User: The target is ABC-three component system middle component 6, from Lactiplantibacillus plantarum: MMLLVNKATRPENTIYHIAALINDVINNSCEGIDFSSLYKVIINKFYDKQQLNSTSYMLALDFLFLVNKINIDKEGKIYVSQKNENN

The starting binder is a nanobody: QVQLQESGGGLVQAGGSLRLSCAASGRTDSINAVGWFRQAPGKEREFVATVYYRSDFTVYADFVKGRFTLSRDNAKNMVYLQMNSLKPEDTAVYYCGAGRRLLFALLAAAYDYWGQGTQVTVSS

Predicted starting complex, target first:
Amino acid sequence: MMLLVNKATRPENTIYHIAALINDVINNSCEGIDFSSLYKVIINKFYDKQQLNSTSYMLALDFLFLVNKINIDKEGKIYVSQKNENN
Amino acid sequence: QVQLQESGGGLVQAGGSLRLSCAASGRTDSINAVGWFRQAPGKEREFVATVYYRSDFTVYADFVKGRFTLSRDNAKNMVYLQMNSLKPEDTAVYYCGAGRRLLFALLAAAYDYWGQGTQVTVSS
């Protein structure tokens, strides 16, 4: 089940919008943030106590990883991706 | 190696409830997520819900709409899926899967271990 955008989806709930919000938060952080804490930050900062669809949030993280914008470590902390280096 | 065993399925009237259990055994120290998927005849496995072991984060498929609740008992290596307000459309074999990855948990392919499944049948 992979729905990126359809005409019934509100703009603030699209994968691309959520990904932009995630990017905004992690670019303003000096430290990595675990994905569950990040979820709470996104809700509190941008959704004003409203629910954020958890599958859309995880798909947005998957998308950012696939386009090499973020990495996640073994502890679940998310960092802004550096260029892939094998050294 | 990890072994998973589902239980708790059965026949229930529409509007009823069931609680599914997933018991994990073996070398479970490397497992980061346990998820529930379901499969109706002629269809692919469909994501239902996943809980992450290192955090108290749970992800639910949109069709769940608050009817199902995932919980876990770490001491017993158990994950539970409480299913309320069941509908005939929920009829399927339910599988628990365990994975080592933190991303792509909505995809069945991301899970390394699977149980045999438990049948849930919801009559109208």

Where do they meet?

Reply: Numbering sequentially along each chain, the binder's CDR2 covers the target's Phe35 and Met58, while CDR3 lies against the target's Leu59, Asp62, Phe65, Leu66 and Ile72. All structures and outcomes here are computed predictions, unconfirmed by experiment. Each mutant changes the binder and is compared with the incumbent, the best design so far.

User: What about arginine 54 to methionine, in CDR2? The arginine grazes the target's Lys74.

Reply: It is predicted to be tolerated, with no real gain, so the incumbent stays. Methionine rests against the target's Glu75; the charge seems dispensable.

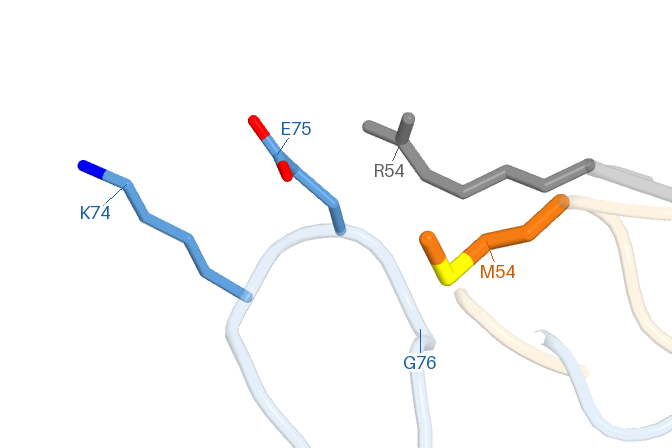
Arginine 54 to methionine near the target's Lys74 and Glu75, with the old side chain gray, the new orange and target residues blue. These views use one predicted model apiece and draw its polar contacts as dashes; the text follows the consensus of the predictions, so the two can differ.

User: Tyrosine 52 to glycine with valine 59 to phenylalanine? In CDR2, the tyrosine touches the target's Phe35 and Met58, the valine its Ser54, Thr55 and Met58.

Reply: The predicted effect is negative. Gly52 loses steady contact, Phe59 reaches the target's Phe35, and the binder's Phe57 loses several partners. Either change could disturb this aromatic cluster.

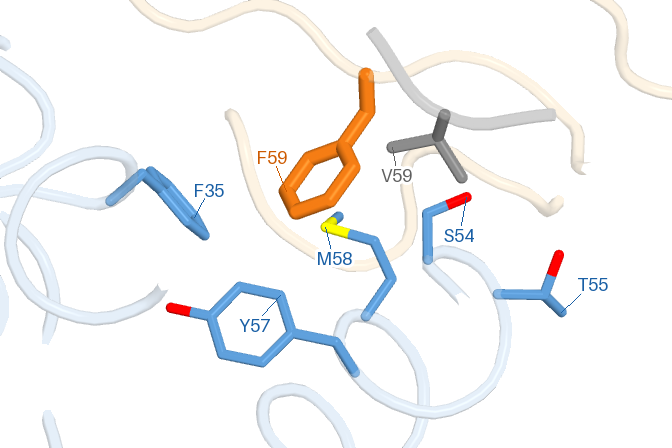
Valine 59 to phenylalanine, with the target's Phe35, Ser54 and Met58.

User: Phenylalanine 57 to methionine? This CDR2 ring sits against the target's Phe35, Ser36, Tyr39, Tyr57 and Met58.

Reply: That is predicted to be severely damaging. No reliable binding arrangement emerges, suggesting that a flexible chain cannot replace the broad ring in this aromatic patch.

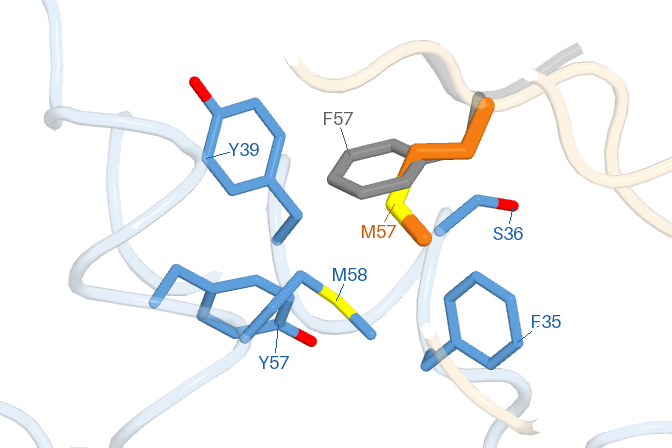
Phenylalanine 57 to methionine, overlaid on the earlier pose by the target's Phe35, Tyr39 and Met58.

User: Serine 55 to glutamine, in CDR2? The serine only brushes the target's Phe35 and Ser36.

Reply: The predicted effect is positive, and this mutant becomes the incumbent. Glutamine lies against the target's Phe35 and hydrogen-bonds to its Glu75 backbone, probably because the longer polar chain spans a gap.

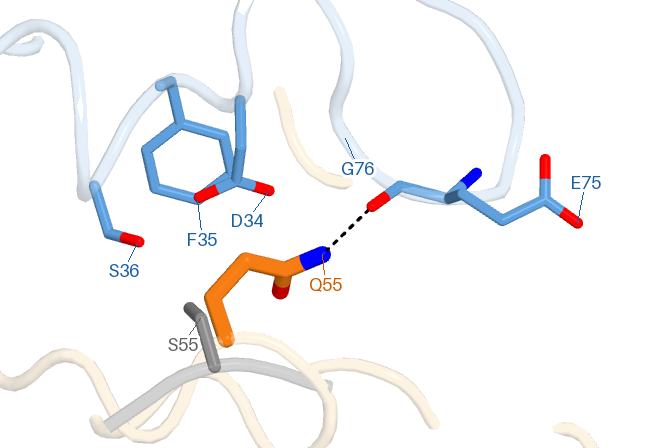
Serine 55 to glutamine, with the target's Phe35 and Glu75.

User: Arginine 54 to tyrosine, plus leucine 102 to serine and phenylalanine 104 to tryptophan in CDR3? On the target, the arginine skims Lys74, the leucine touches Phe35 and Ile72, and the phenylalanine touches Asp62, Phe65 and Leu66.

Reply: The predicted effect is strongly negative. Tyr54 meets the target's Glu75, Trp104 keeps the old contacts, and Ser102 trades hydrophobic packing for backbone hydrogen bonds to the target's Asp73 and Lys74. That trade may be costly, but no change is isolated.

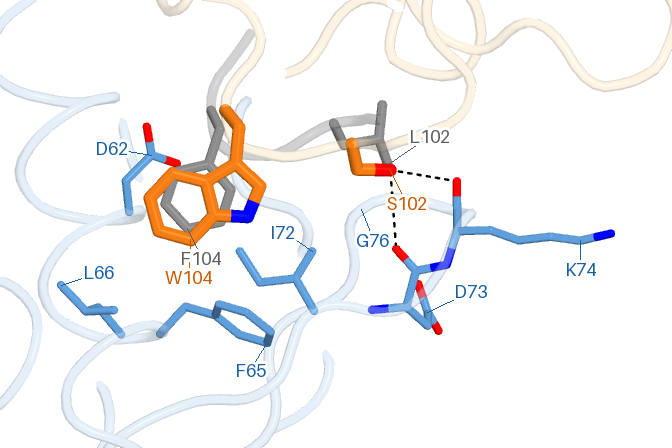
Leucine 102 to serine and phenylalanine 104 to tryptophan, with the target's Phe65, Ile72 and Asp73.

User: Glycine 99 to serine with alanine 110 to glycine? Neither CDR3 residue steadily touches the target.

Reply: The pair is predicted to be advantageous and is carried forward. Neither new residue makes contact, but the binder's Arg54 now meets the target's Glu75, and Gln55 adds a hydrogen bond to the target's Asp34 and packing on its Ser36. Altered loop shape might be responsible.

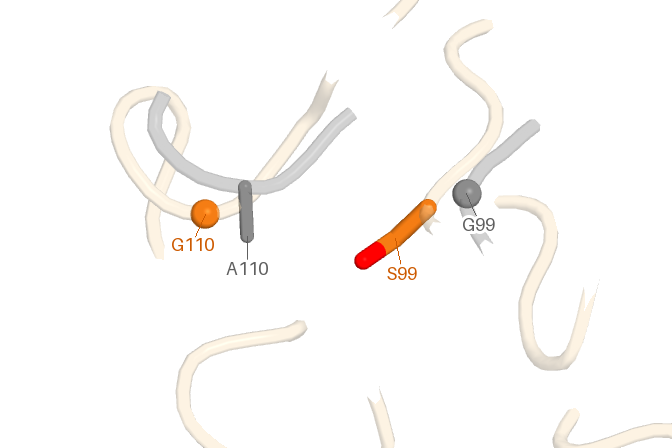
Glycine 99 to serine and alanine 110 to glycine, with no target residue close enough to draw.

User: Valine 59 to glutamine with leucine 103 to histidine? The valine touches the target's Ser54 and Thr55, the CDR3 leucine its Phe65 and Ile72.

Reply: These are predicted to be very damaging, leaving no trustworthy pose. Both put polar groups where hydrocarbon packed, and either could be the cause.

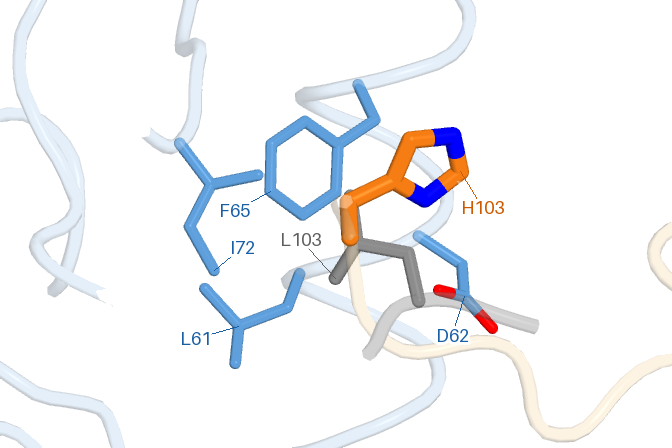
Leucine 103 to histidine, with the target's Phe65 and Ile72.

User: Asparagine 32 to serine in CDR1, aspartate 56 to glycine in CDR2, and alanine 105 to leucine in CDR3? None has a steady target partner.

Reply: The predicted effect is positive, and all three join the incumbent. The new residues also stay off the target, so contacts do not explain the gain.

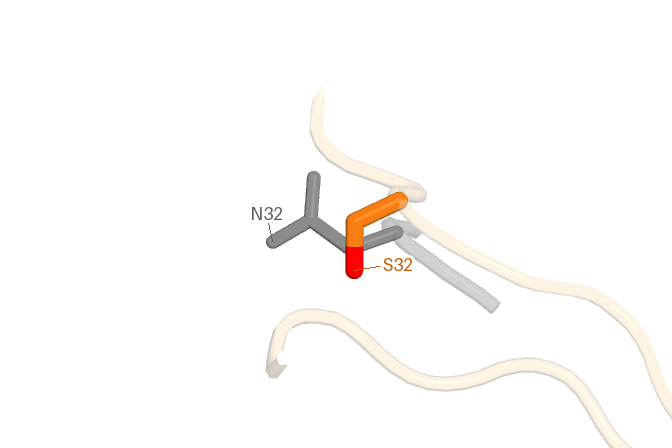
Asparagine 32 to serine, with no target residue within drawing range.

User: Leucine 103 to phenylalanine, where the leucine meets the target's Phe65 and Ile72?

Reply: The predicted effect is sharply negative. The ring keeps both partners and adds the target's Leu61 and Asp62, so more contact need not help. It may fit this hydrophobic hollow poorly.

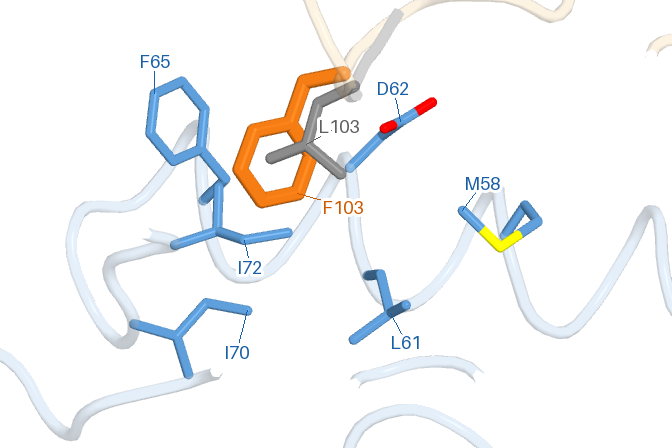
Leucine 103 to phenylalanine, with the target's Leu61, Asp62, Phe65 and Ile72.

User: Phenylalanine 57 to alanine, leucine 103 to arginine and phenylalanine 104 to serine? They cover, respectively, the target's Phe35 patch, its Phe65 and Ile72, and its Asp62, Phe65 and Leu66.

Reply: This mutant is predicted to be heavily damaging. The binder docks differently: Ala57 meets the target's Ile72 and Lys74, Ser104 its Phe35 and Leu61, and Arg103 forms a salt bridge with its Asp62. Losing three hydrophobic anchors probably undoes the original fit.

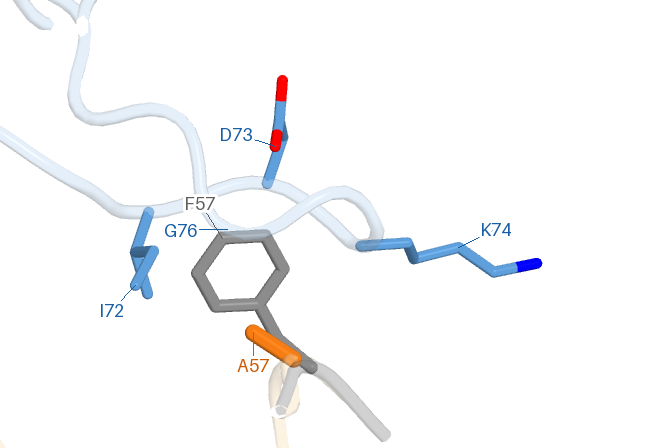
Phenylalanine 57 to alanine near the target's Ile72 and Lys74, with the old binder overlaid on the new pose.

User: Tyrosine 52 to histidine? The tyrosine lies on the target's Phe35 and Met58.

Reply: The predicted effect is neutral, leaving the incumbent in place. Histidine keeps only Phe35, while the binder's Val59 picks up Met58, perhaps compensating. Gln55 loses its bond to the target's Asp34 without evident cost.

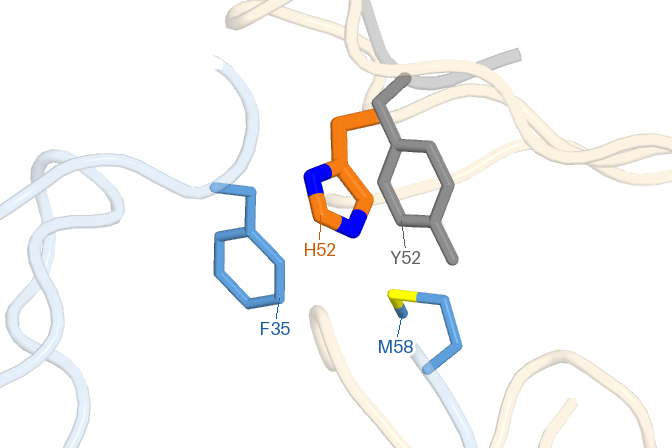
Tyrosine 52 to histidine, with the target's Phe35 and Met58.

User: Leucine 106 to tyrosine, in CDR3? The leucine rests on the target's Thr55 and Leu59.

Reply: That is predicted to be damaging. Tyrosine keeps Leu59 but leaves Thr55, reaching the target's Met1 and Asp62. A compact aliphatic chain probably suits this helix face better.

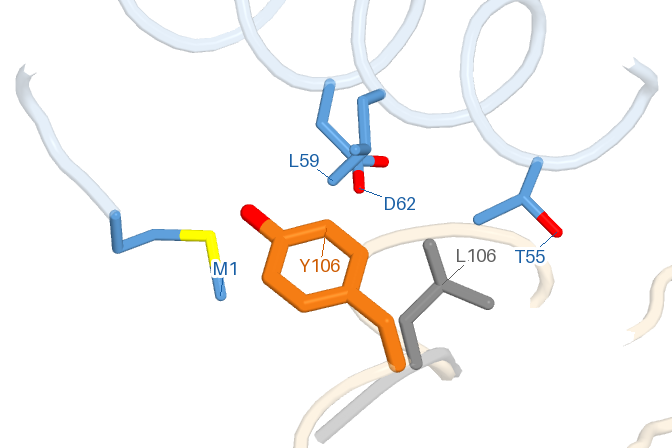
Leucine 106 to tyrosine, with the target's Met1, Thr55, Leu59 and Asp62.

User: Tyrosine 52 to tryptophan, against the target's Phe35 and Met58?

Reply: It is predicted to be tolerated but does not displace the incumbent. Tryptophan keeps both contacts, though the binder's Leu102 loses Phe35. This position seems to accept rings of varied size.

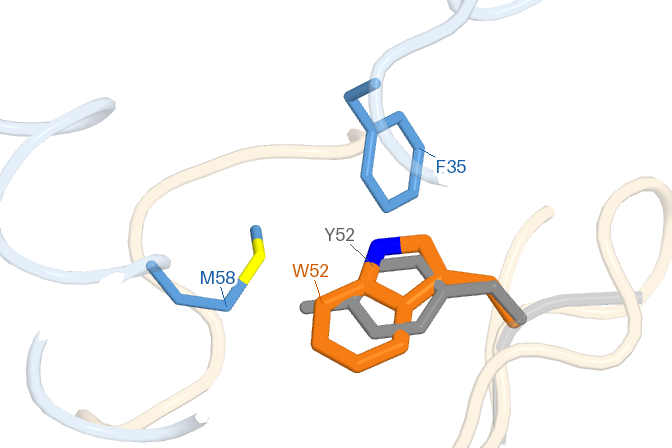
Tyrosine 52 to tryptophan, with the target's Phe35 and Met58.

User: Glutamine 55 to serine? The glutamine hydrogen-bonds to the target's Asp34 and Glu75 backbone, and lies along its Phe35 and Ser36.

Reply: The predicted effect is negative. Serine merely grazes Phe35 and Ser36 and makes neither bond, again suggesting that reach matters.

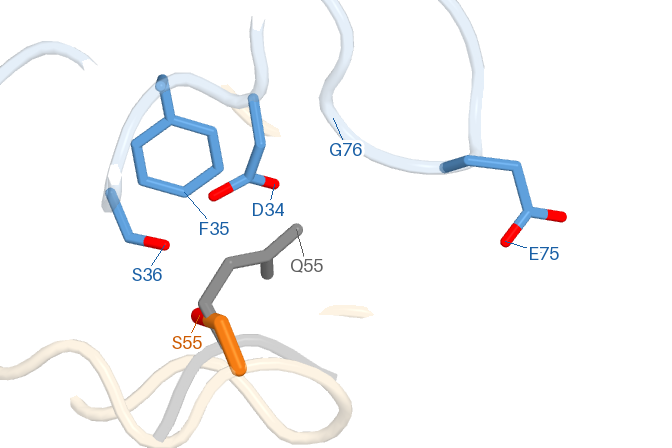
Glutamine 55 to serine, with the target's Asp34, Phe35, Ser36 and Glu75.

User: Arginine 54 to lysine with leucine 103 to glycine? The arginine touches the target's Glu75, the leucine its Phe65 and Ile72.

Reply: The predicted effect is strongly negative. Lys54 forms a salt bridge with Glu75, but Gly103 only skims the target's Asp62, and the binder's Gln55 loses several contacts. The emptied hollow is the likelier cause, though the changes are not separated.

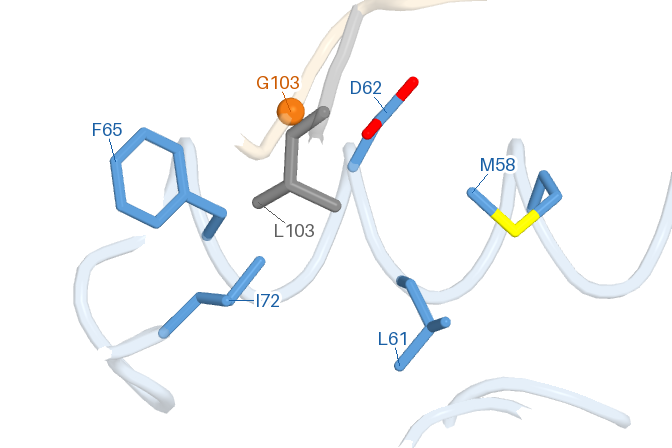
Leucine 103 to glycine, with the target's Asp62, Phe65 and Ile72.

User: Glutamine 55 to phenylalanine, replacing the residue bonded to the target's Asp34 and Glu75 backbone?

Reply: This is predicted to be highly damaging. The ring touches the target's Asp34, Phe35, Glu75 and Gly76 but makes neither hydrogen bond. Nonpolar bulk probably suits these acidic loops poorly.

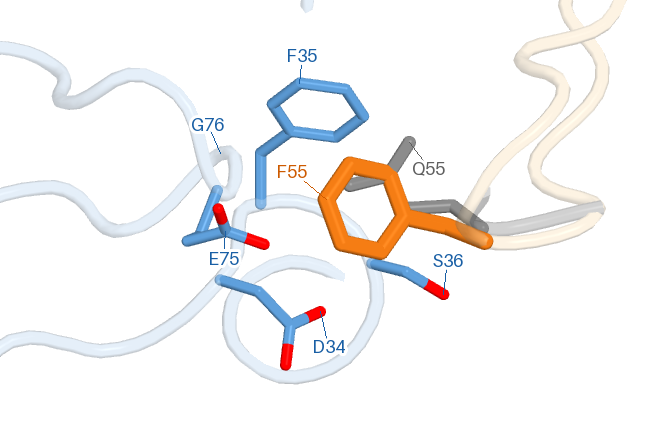
Glutamine 55 to phenylalanine, with the target's Asp34, Phe35, Glu75 and Gly76.

User: Which design is best overall?

Reply: The incumbent carrying Ser32, Gln55, Gly56, Ser99, Leu105 and Gly110, predicted to be far better than the start, with a confidently modelled interface: QVQLQESGGGLVQAGGSLRLSCAASGRTDSISAVGWFRQAPGKEREFVATVYYRQGFTVYADFVKGRFTLSRDNAKNMVYLQMNSLKPEDTAVYYCGASRRLLFLLLAAGYDYWGQGTQVTVSS

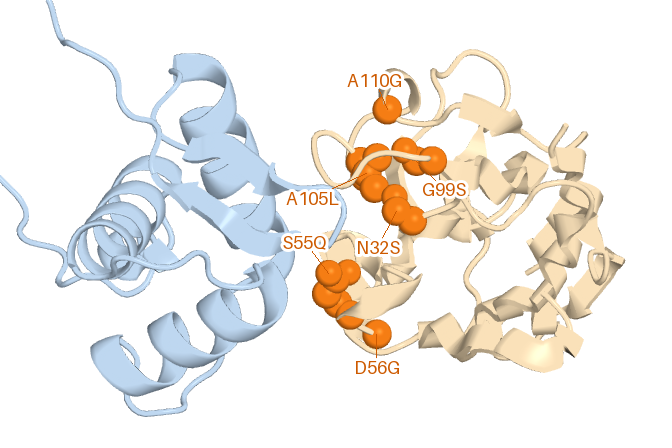
The final complex, with the target pale blue, the binder pale orange and side chains that differ from the start as orange spheres.

User: What does this target want from a binder?

Reply: The predictions favor two hydrophobic anchors with a polar edge. In CDR2, they favor Phe57 against the target's Phe35, Tyr39 and Met58, and the long, polar Gln55 reaching its Asp34 and Glu75 backbone. Binder position 52 accepts several rings, and 54 tolerates methionine.

In CDR3, they favor Leu103 against the target's Phe65 and Ile72, and Leu106 against its Thr55 and Leu59. The binder's Val59, Leu102 and Phe104 also look worth keeping, although none is changed alone, and residues outside the interface can help too.

The predictions argue against methionine at binder position 57, serine or phenylalanine at 55, larger aromatics at 103 or 106, and giving up hydrophobic packing for a salt bridge.